The starting design was an 87-residue helical minibinder against a MoaD/ThiS family protein from a Chloroflexota bacterium. Its first helix lay across the target's strands, and its second helix reached the neighbouring loops and a short helix.

Target sequence: MTVSVRIPRVLRGHTDGQAIVQLQAANMAELLDSLYRDFPSLRESLGGGSEDVLKFTNFFINDTEVVERGGMAAELSDGDTVTILPSMAGGYR

Starting design: QNFSEKEKESEAKIIFKYIKKGLKNGMTPEEIAEFFVEIFDDEDFIELFEYAVKNEDFDENSELRRNEEKVLRFAKKYYKRRKRKKQ

Computed backbone of the complex, before any changes:
Amino acid sequence: MTVSVRIPRVLRGHTDGQAIVQLQAANMAELLDSLYRDFPSLRESLGGGSEDVLKFTNFFINDTEVVERGGMAAELSDGDTVTILPSMAGGYR
Amino acid sequence: QNFSEKEKESEAKIIFKYIKKGLKNGMTPEEIAEFFVEIFDDEDFIELFEYAVKNEDFDENSELRRNEEKVLRFAKKYYKRRKRKKQ
């Protein structure tokens, strides 16, 4: 599944200035793994692996918050856009 | 400006979800605007925000509308400052 990942402005220092990156993943956990493989410094900024990341970072699959889709196990479809946003109650790095 | 119509609708829903969450959590419109300008690019985000307010399809009271207008006003001010610094 080819998925577009939208990177917030505050994190683009970790993605070589890219606002959108294209990744291959069938679900959110695979997407996170692919993201960290391509941009390792994002791991610290997003709060770590799948068990911890949602404490500090929200993900949207299109317009639906990932926690409403089963969390990091949520399935992705070809052409989906995943938006990465810091939590308003938590922090971002 | 590279948003499709589908992308504009998706981004608009996300924006309003975050405004409602911020207000519910006791954030001021100014604090919410500061959050948005740290996360989103300037002109594209303001355009999306204005699109969302004009095409809002859900029931609103006057206070929510006033808070949304305040968020937009503060965001525009903060983006103007940022544009001067981008160079």
């Amino acid at each position: 599944m080819t998925v577009s990942v939208r990177i917030p402005r505050v994190l683009r220092g970790h993605t070589d200035g890219q606002a959108i990156v294209q990744l291959q993943a069938a679900n959110m956990a695979e997407l996170l793994d692919s993201l960290y493989r391509d941009f390792p410094s994002l791991r610290e900024s997003l709060g770590g692996g799948s068990e911890d990341v949602l404490k500090f970072t929200n993900f949207f699959i299109n317009d639906t918050e990932v926690v409403e889709r089963g969390g990091m196990a949520a399935e992705l479809s070809d052409g989906d856009t995943v938006t990465i946003l810091p939590s308003m109650a938590g922090g971002y790095r | 400006q590279n948003f499709s119509e589908k992308e504009k609708e998706s981004e608009a829903k996300i924006i309003f979800k975050y405004i409602k969450k911020g207000l519910k959590n006791g954030m001021t419109p100014e604090e919410i605007a500061e959050f948005f300008v740290e996360i989103f690019d300037d002109e594209d985000f303001i355009e999306l925000f204005e699109y969302a307010v004009k095409n809002e399809d859900f029931d609103e009271n006057s206070e929510l509308r006033r808070n949304e207008e305040k968020v937009l006003r503060f965001a525009k001010k903060y983006y103007k400052r940022r544009k001067r610094k981008k160079q």

Binder Ile14, Tyr18, Phe35 and Ile39 covered a hydrophobic patch formed by the target's Phe60, Leu85, Pro86 and Met88, with salt bridges around the rim. All structures and binding effects here were computed, not measured. Each variant was compared with the parent sequence, the best design up to that point, and mutations always refer to the binder.

The first variant combined Glu11 to Tyr with Phe35 to Ile. Glu11 had formed a salt bridge with target Arg6, and Phe35 had rested on target Pro86 and Met88. Once both were in the sequence, predicted affinity was essentially unchanged, so neither was kept. Tyr11 packed against and hydrogen-bonded to target Arg6 and Thr83, while Ile35 lost Pro86, so a gain and a loss may have cancelled.

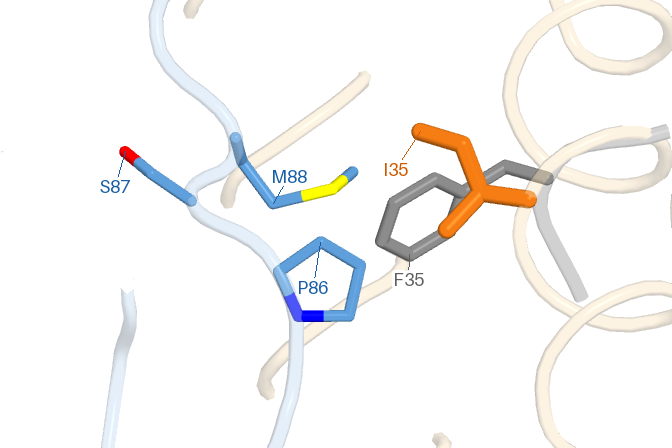
Phe35 to Ile beside target Pro86, Ser87 and Met88, with the old side chain gray, the new one orange and target residues blue. In every panel, a dashed line is a polar contact in that particular model; some don't hold up in repeat predictions, and the text doesn't count them.

Lys13 to Asn replaced a residue that lay against target Asp63 and formed a salt bridge with it. Predicted binding remained comparable, and the parent stayed. Asn13 kept the contact and offered a hydrogen bond, apparently an adequate substitute for the charge pair.

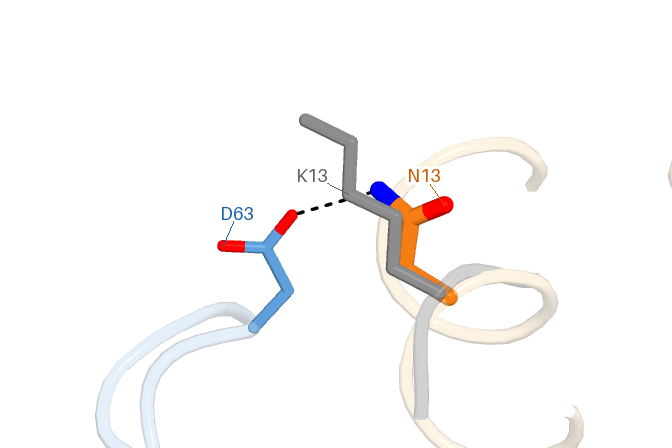
Lys13 to Asn beside target Asp63.

Glu11 to Leu revisited the salt bridge with target Arg6. In this variant, the modelled association was stronger than in the parent, and Leu11 was carried forward. It packed against Arg6, whose long aliphatic stem may suit a compact hydrophobic neighbour better than a carboxylate that is costly to desolvate.

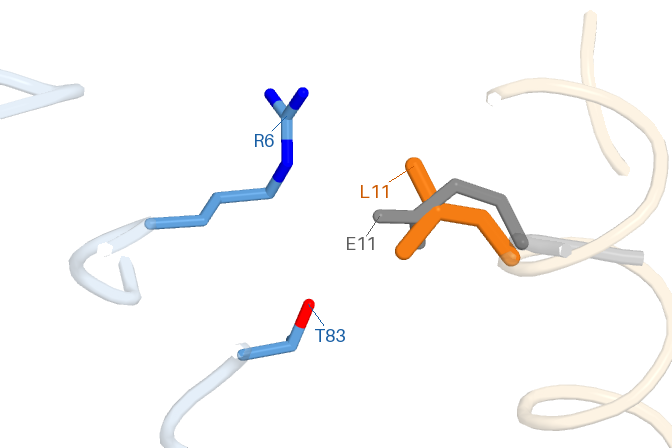
Glu11 to Leu beside target Arg6 and Thr83.

Lys13 to Met came with Val37 to Ile. The lysine had paired with target Asp63, and the valine had only grazed target Arg9. The computed change in binding was negligible, and both were dropped. Met13 still leaned on Asp63 and Ile37 stayed marginal, again suggesting that the charge at 13 was dispensable.

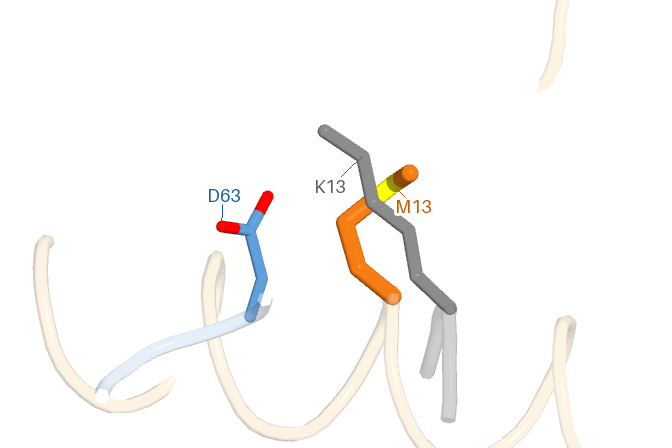
Lys13 to Met beside target Asp63.

Next were Ser10 to Glu and Ile39 to Met. Ser10 had touched target Asn62, while Ile39 had sat on target Pro8, Leu85 and Pro86, its backbone hydrogen-bonded to that of target Arg9. The prediction was improved binding, and the pair entered the parent. Glu10 added contact with target Asp63, and Met39 kept the old contacts while also reaching target Val10. A flexible methionine plausibly filled that hydrophobic corner better, though neither mutation was tested alone.

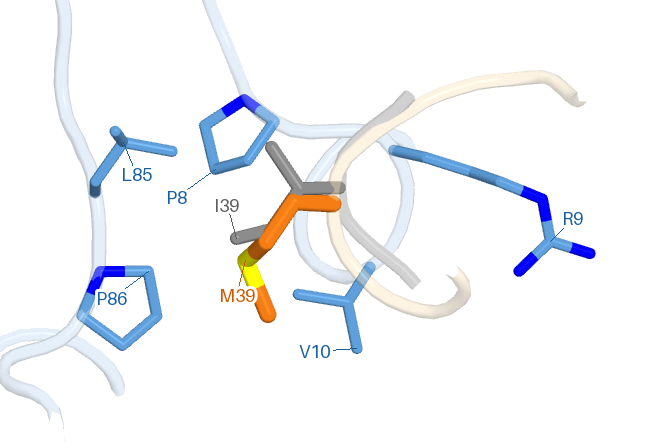
Ile39 to Met among target Pro8, Arg9, Val10, Leu85 and Pro86.

Tyr18 to Met was paired with Phe35 to Tyr. Tyr18 had covered target Asn58, Phe60, Leu85 and Met88, hydrogen-bonding to Asn58 and the backbone of target Pro86, while Phe35 had packed on Pro86 and Met88. With these in the sequence, predicted affinity was much higher, and both were kept. Met18 retained the packing, Tyr35 took over the bond to the Pro86 backbone, and binder Lys21 gained one to Asn58. The pair seemed to share the work, with methionine fitting the patch while neighbours satisfied its polar groups.

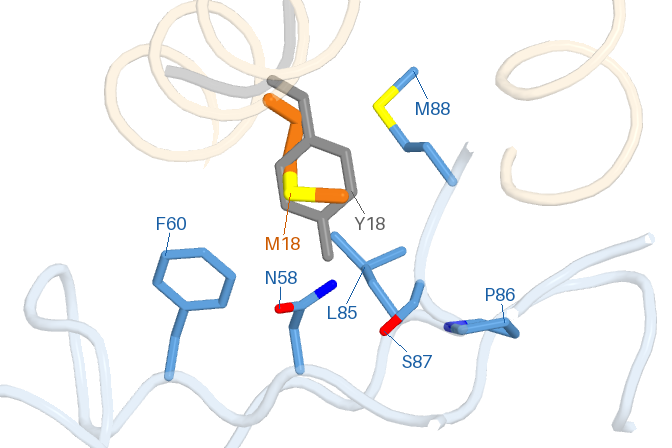
Tyr18 to Met among target Asn58, Phe60, Leu85, Pro86, Ser87 and Met88.

Another variant carried Lys13 to Arg, Lys21 to Asn and Tyr35 to Ile. Lys13 had paired with target Asp63, Lys21 with target Asn58 and Glu65, and Tyr35 with target Pro86 and Met88. Predicted binding deteriorated sharply, and the variant was discarded. Arg13 preserved its salt bridge, but Asn21 managed only a hydrogen bond to Glu65, Ile35 could not bond to the Pro86 backbone, and binder Met18 lost Asn58. Ile35 may have been tolerated earlier because binder Tyr18 still supplied that backbone bond.

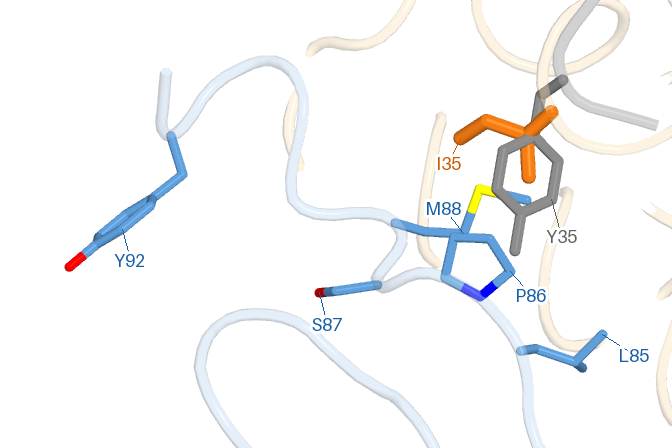
Tyr35 to Ile beside target Leu85, Pro86, Ser87, Met88 and Tyr92.

Lys21 to Arg changed the residue linking target Asn58 and Glu65. The modelled association was about as strong as in the parent, which was retained. Arg21 made both links, as might be expected of another long cation. Binder Lys17 traded a hydrogen bond to the target's Asp63 backbone for salt bridges with target Glu65 and Glu68, without evident benefit.

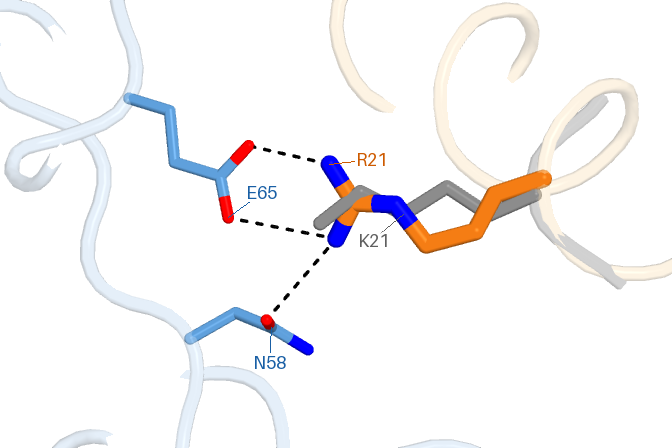
Lys21 to Arg beside target Asn58 and Glu65.

Glu7 to Leu and Glu31 to Asp altered a salt-bridge partner of target Arg6 and a residue with no stable target contact. The computed change was a large decrease in binding, so neither was adopted. Leu7 packed on target Arg6 and Thr81, Asp31 made no lasting contact, and binder Met18 lost target Asn58. Arg6 may have needed its remaining acidic partner, or aspartate, a poor helix former, may have unsettled helix 2.

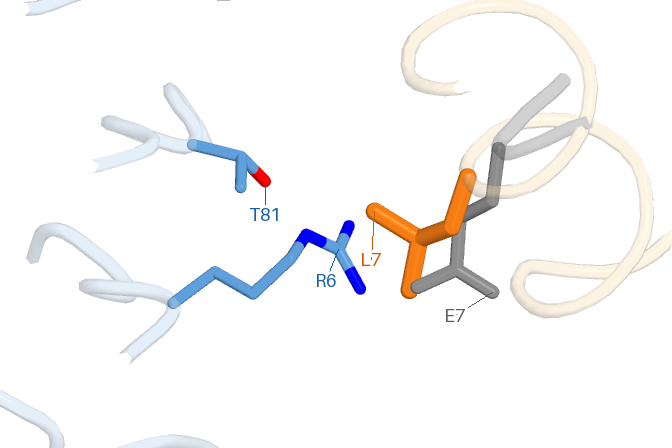
Glu7 to Leu beside target Arg6 and Thr81.

Glu31 to Gln was tried with Arg82 to Ala. Glu31 was off the interface, and Arg82 had placed its positive charge near target Arg9. The prediction was level with the parent, which stayed. Neither new residue held a target contact, so the like-charge pairing had probably cost little.

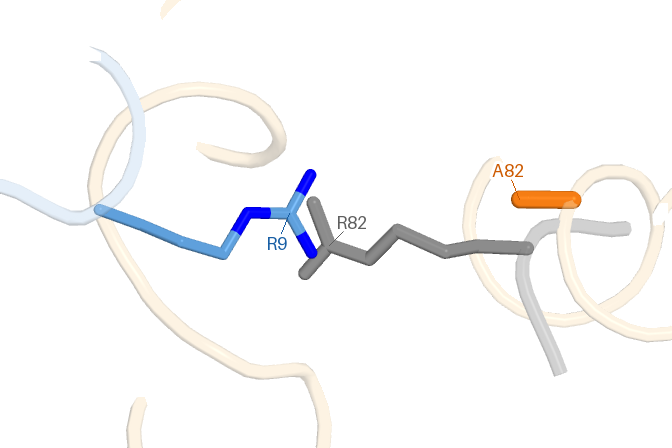
Arg82 to Ala near target Arg9.

Glu38 to Gln concerned a residue that touched target Val10 and shared a backbone hydrogen bond with it. With glutamine in place, predicted affinity was about the same, and the mutation was left out. The packing disappeared but the backbone bond survived, suggesting that the main chain mattered more here.

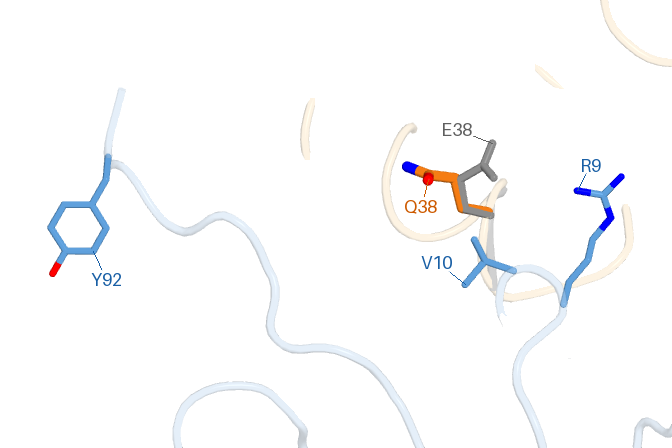
Glu38 to Gln near target Arg9, Val10 and Tyr92.

Lys21 to Arg returned alongside Ser62 to Pro and Lys76 to Met. Lys21 had bridged target Asn58 and Glu65, while the other two, in helix 4, had no persistent target contact. Predicted binding improved, and all three joined the parent. Arg21 and binder Lys17 made the same contacts as with Arg21 alone, and Pro62 and Met76 stayed off the target. Since Arg21 alone had been neutral, the distant mutations probably contributed, but the contacts did not show how.

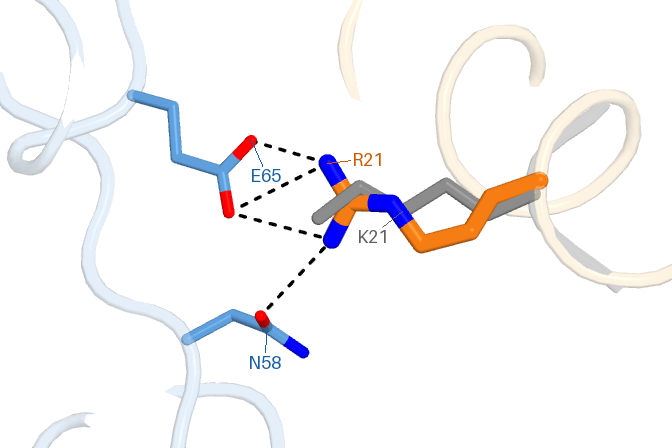
Lys21 to Arg with target Asn58 and Glu65.

Phe3 to Leu, Glu69 to Lys and Lys83 to Leu came together. Phe3 had only brushed target Arg6, and the others lay away from the interface. The modelled association was weaker than in the parent, so the set was dropped. The new residues engaged the target no more than the old, yet two salt bridges vanished: binder Lys17 with target Glu65, and binder Asp41 with target Arg9. Any effect was presumably indirect.

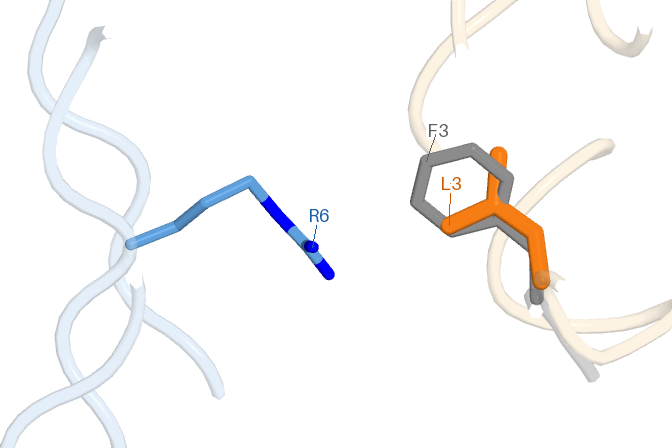
Phe3 to Leu near target Arg6.

Met27 to Leu and Phe45 to Leu changed a loop residue resting on target Met88 and a helix 3 residue with no regular target contact. The computed change was a decrease in binding, and the parent stood. Leu27 still touched Met88, but the same two salt bridges were lost, despite new hydrogen bonds from the binder's backbone to target Arg9. Shrinking Phe45 may have shifted the binder's own packing.

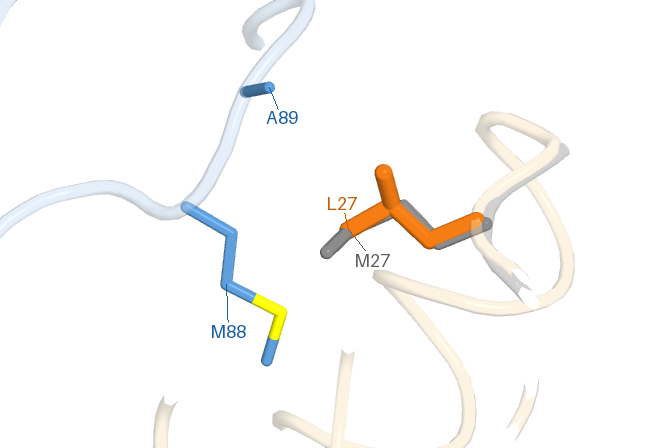
Met27 to Leu beside target Met88 and Ala89.

Gln1 to Glu, Glu7 to Asp and Glu10 to Gln formed the next variant. Gln1 had been free of the target, Glu7 had paired with target Arg6, and Glu10 had lain against target Asn62 and Asp63. The prediction was unchanged binding, and none was kept. Glu1 and Asp7 both paired with Arg6 and Gln10 added a hydrogen bond to Asn62, while binder Lys17 lost target Glu65. Extra polar contacts on this rim seemed to be worth little.

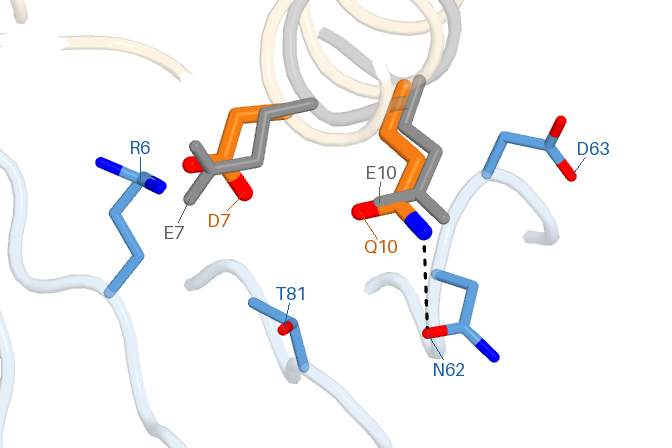
Glu10 to Gln and Glu7 to Asp near target Arg6, Asn62, Asp63 and Thr81.

Met18 to Ile was combined with Arg21 to Gln. Met18 had covered target Asn58, Phe60 and Met88, and Arg21 had bonded to target Asn58 and Glu65. Once both were in, predicted affinity was much lower, and they were rejected. Ile18 touched target Phe60, Leu85 and Met88, Gln21 kept only a hydrogen bond to Glu65, and neither reached Asn58. Binder Lys17 and Glu38 also lost their salt bridges. As with Asn21, a shorter neutral residue looked like a poor substitute, although the branched isoleucine may have shared the blame.

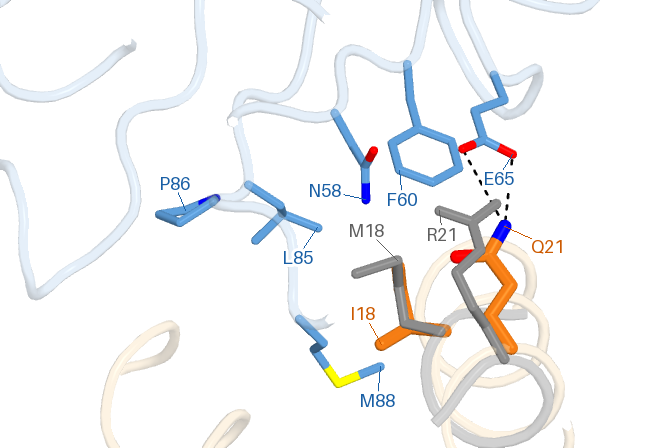
Met18 to Ile and Arg21 to Gln among target Asn58, Phe60, Glu65, Leu85, Pro86 and Met88.

Lys83 to Leu was then tested alone, at a site with no steady hold on the target. Predicted binding deteriorated, and the lysine stayed. Leu83 made no contact either, and binder Lys17 lost target Glu65, but a neutral variant had lost that bridge too. The contacts left this result unexplained, though the mutation could account for the earlier triple variant's decline.

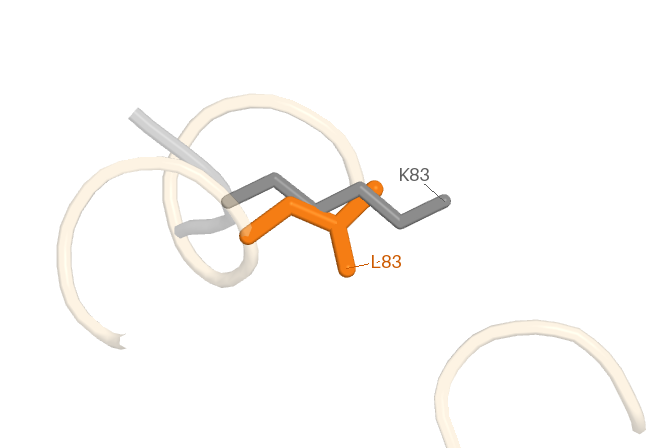
Lys83 to Leu, with no target residue close enough to draw.

Ile14 to Thr replaced a residue packed against target Phe60 and Thr83. The modelled association was far weaker than in the parent, and isoleucine was retained. Thr14 touched only Phe60, while binder Lys17, Arg21 and Tyr35 lost contacts with target Glu65, Asn58 and Pro86, respectively. A smaller, polar residue at this hydrophobic spot probably loosened the seating of the whole interface.

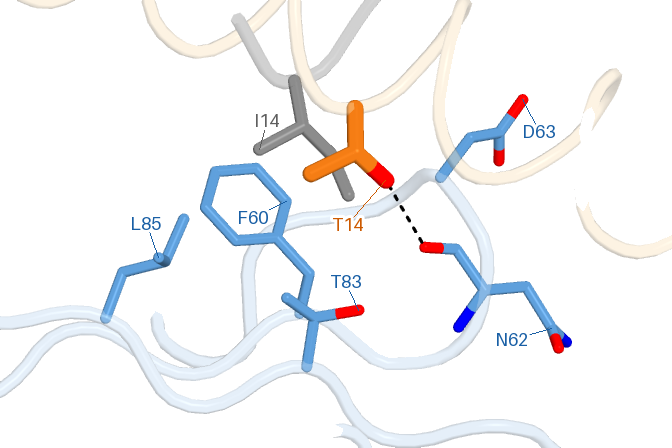
Ile14 to Thr among target Phe60, Asn62, Asp63, Thr83 and Leu85.

The best design overall carried Glu10, Leu11, Met18, Arg21, Tyr35, Met39, Pro62 and Met76. It was predicted to bind far better than the start, with a confidently modelled interface.

Final design: QNFSEKEKEELAKIIFKMIKRGLKNGMTPEEIAEYFVEMFDDEDFIELFEYAVKNEDFDENPELRRNEEKVLRFAMKYYKRRKRKKQ

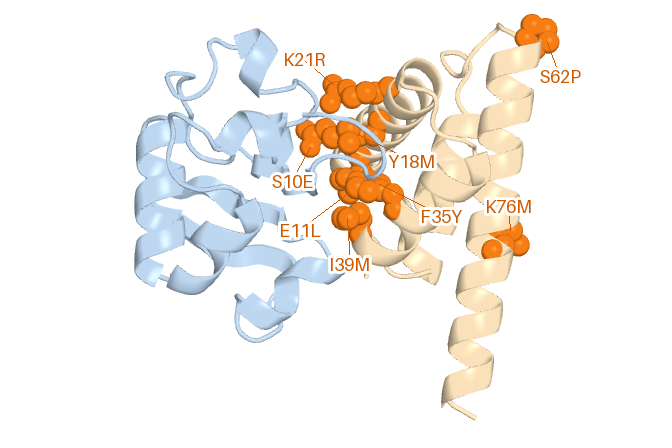
The final complex, with the target pale blue, the binder pale orange and side chains that differ from the start as orange spheres.

For this target, the predictions favored hydrophobic cover over its Phe60, Leu85, Pro86 and Met88. On the binder, that meant a full-sized nonpolar residue at 14, methionines at 18 and 39, and Tyr35 bonding to the target's Pro86 backbone. They also favored lysine or arginine at 21 to span target Asn58 and Glu65, and leucine at 11 with an acid at 7 beside target Arg6. Binder positions 13 and 38 were more forgiving.

The changes to avoid were a small polar residue at 14 and, less certainly because they came with other mutations, short neutral residues at 21, removal of the acid at 7, and loss of the Tyr35 hydroxyl once Met18 was present. Every large predicted drop included a lost contact with target Asn58, and Lys83 to Leu showed that even a mutation away from the interface could lower predicted affinity.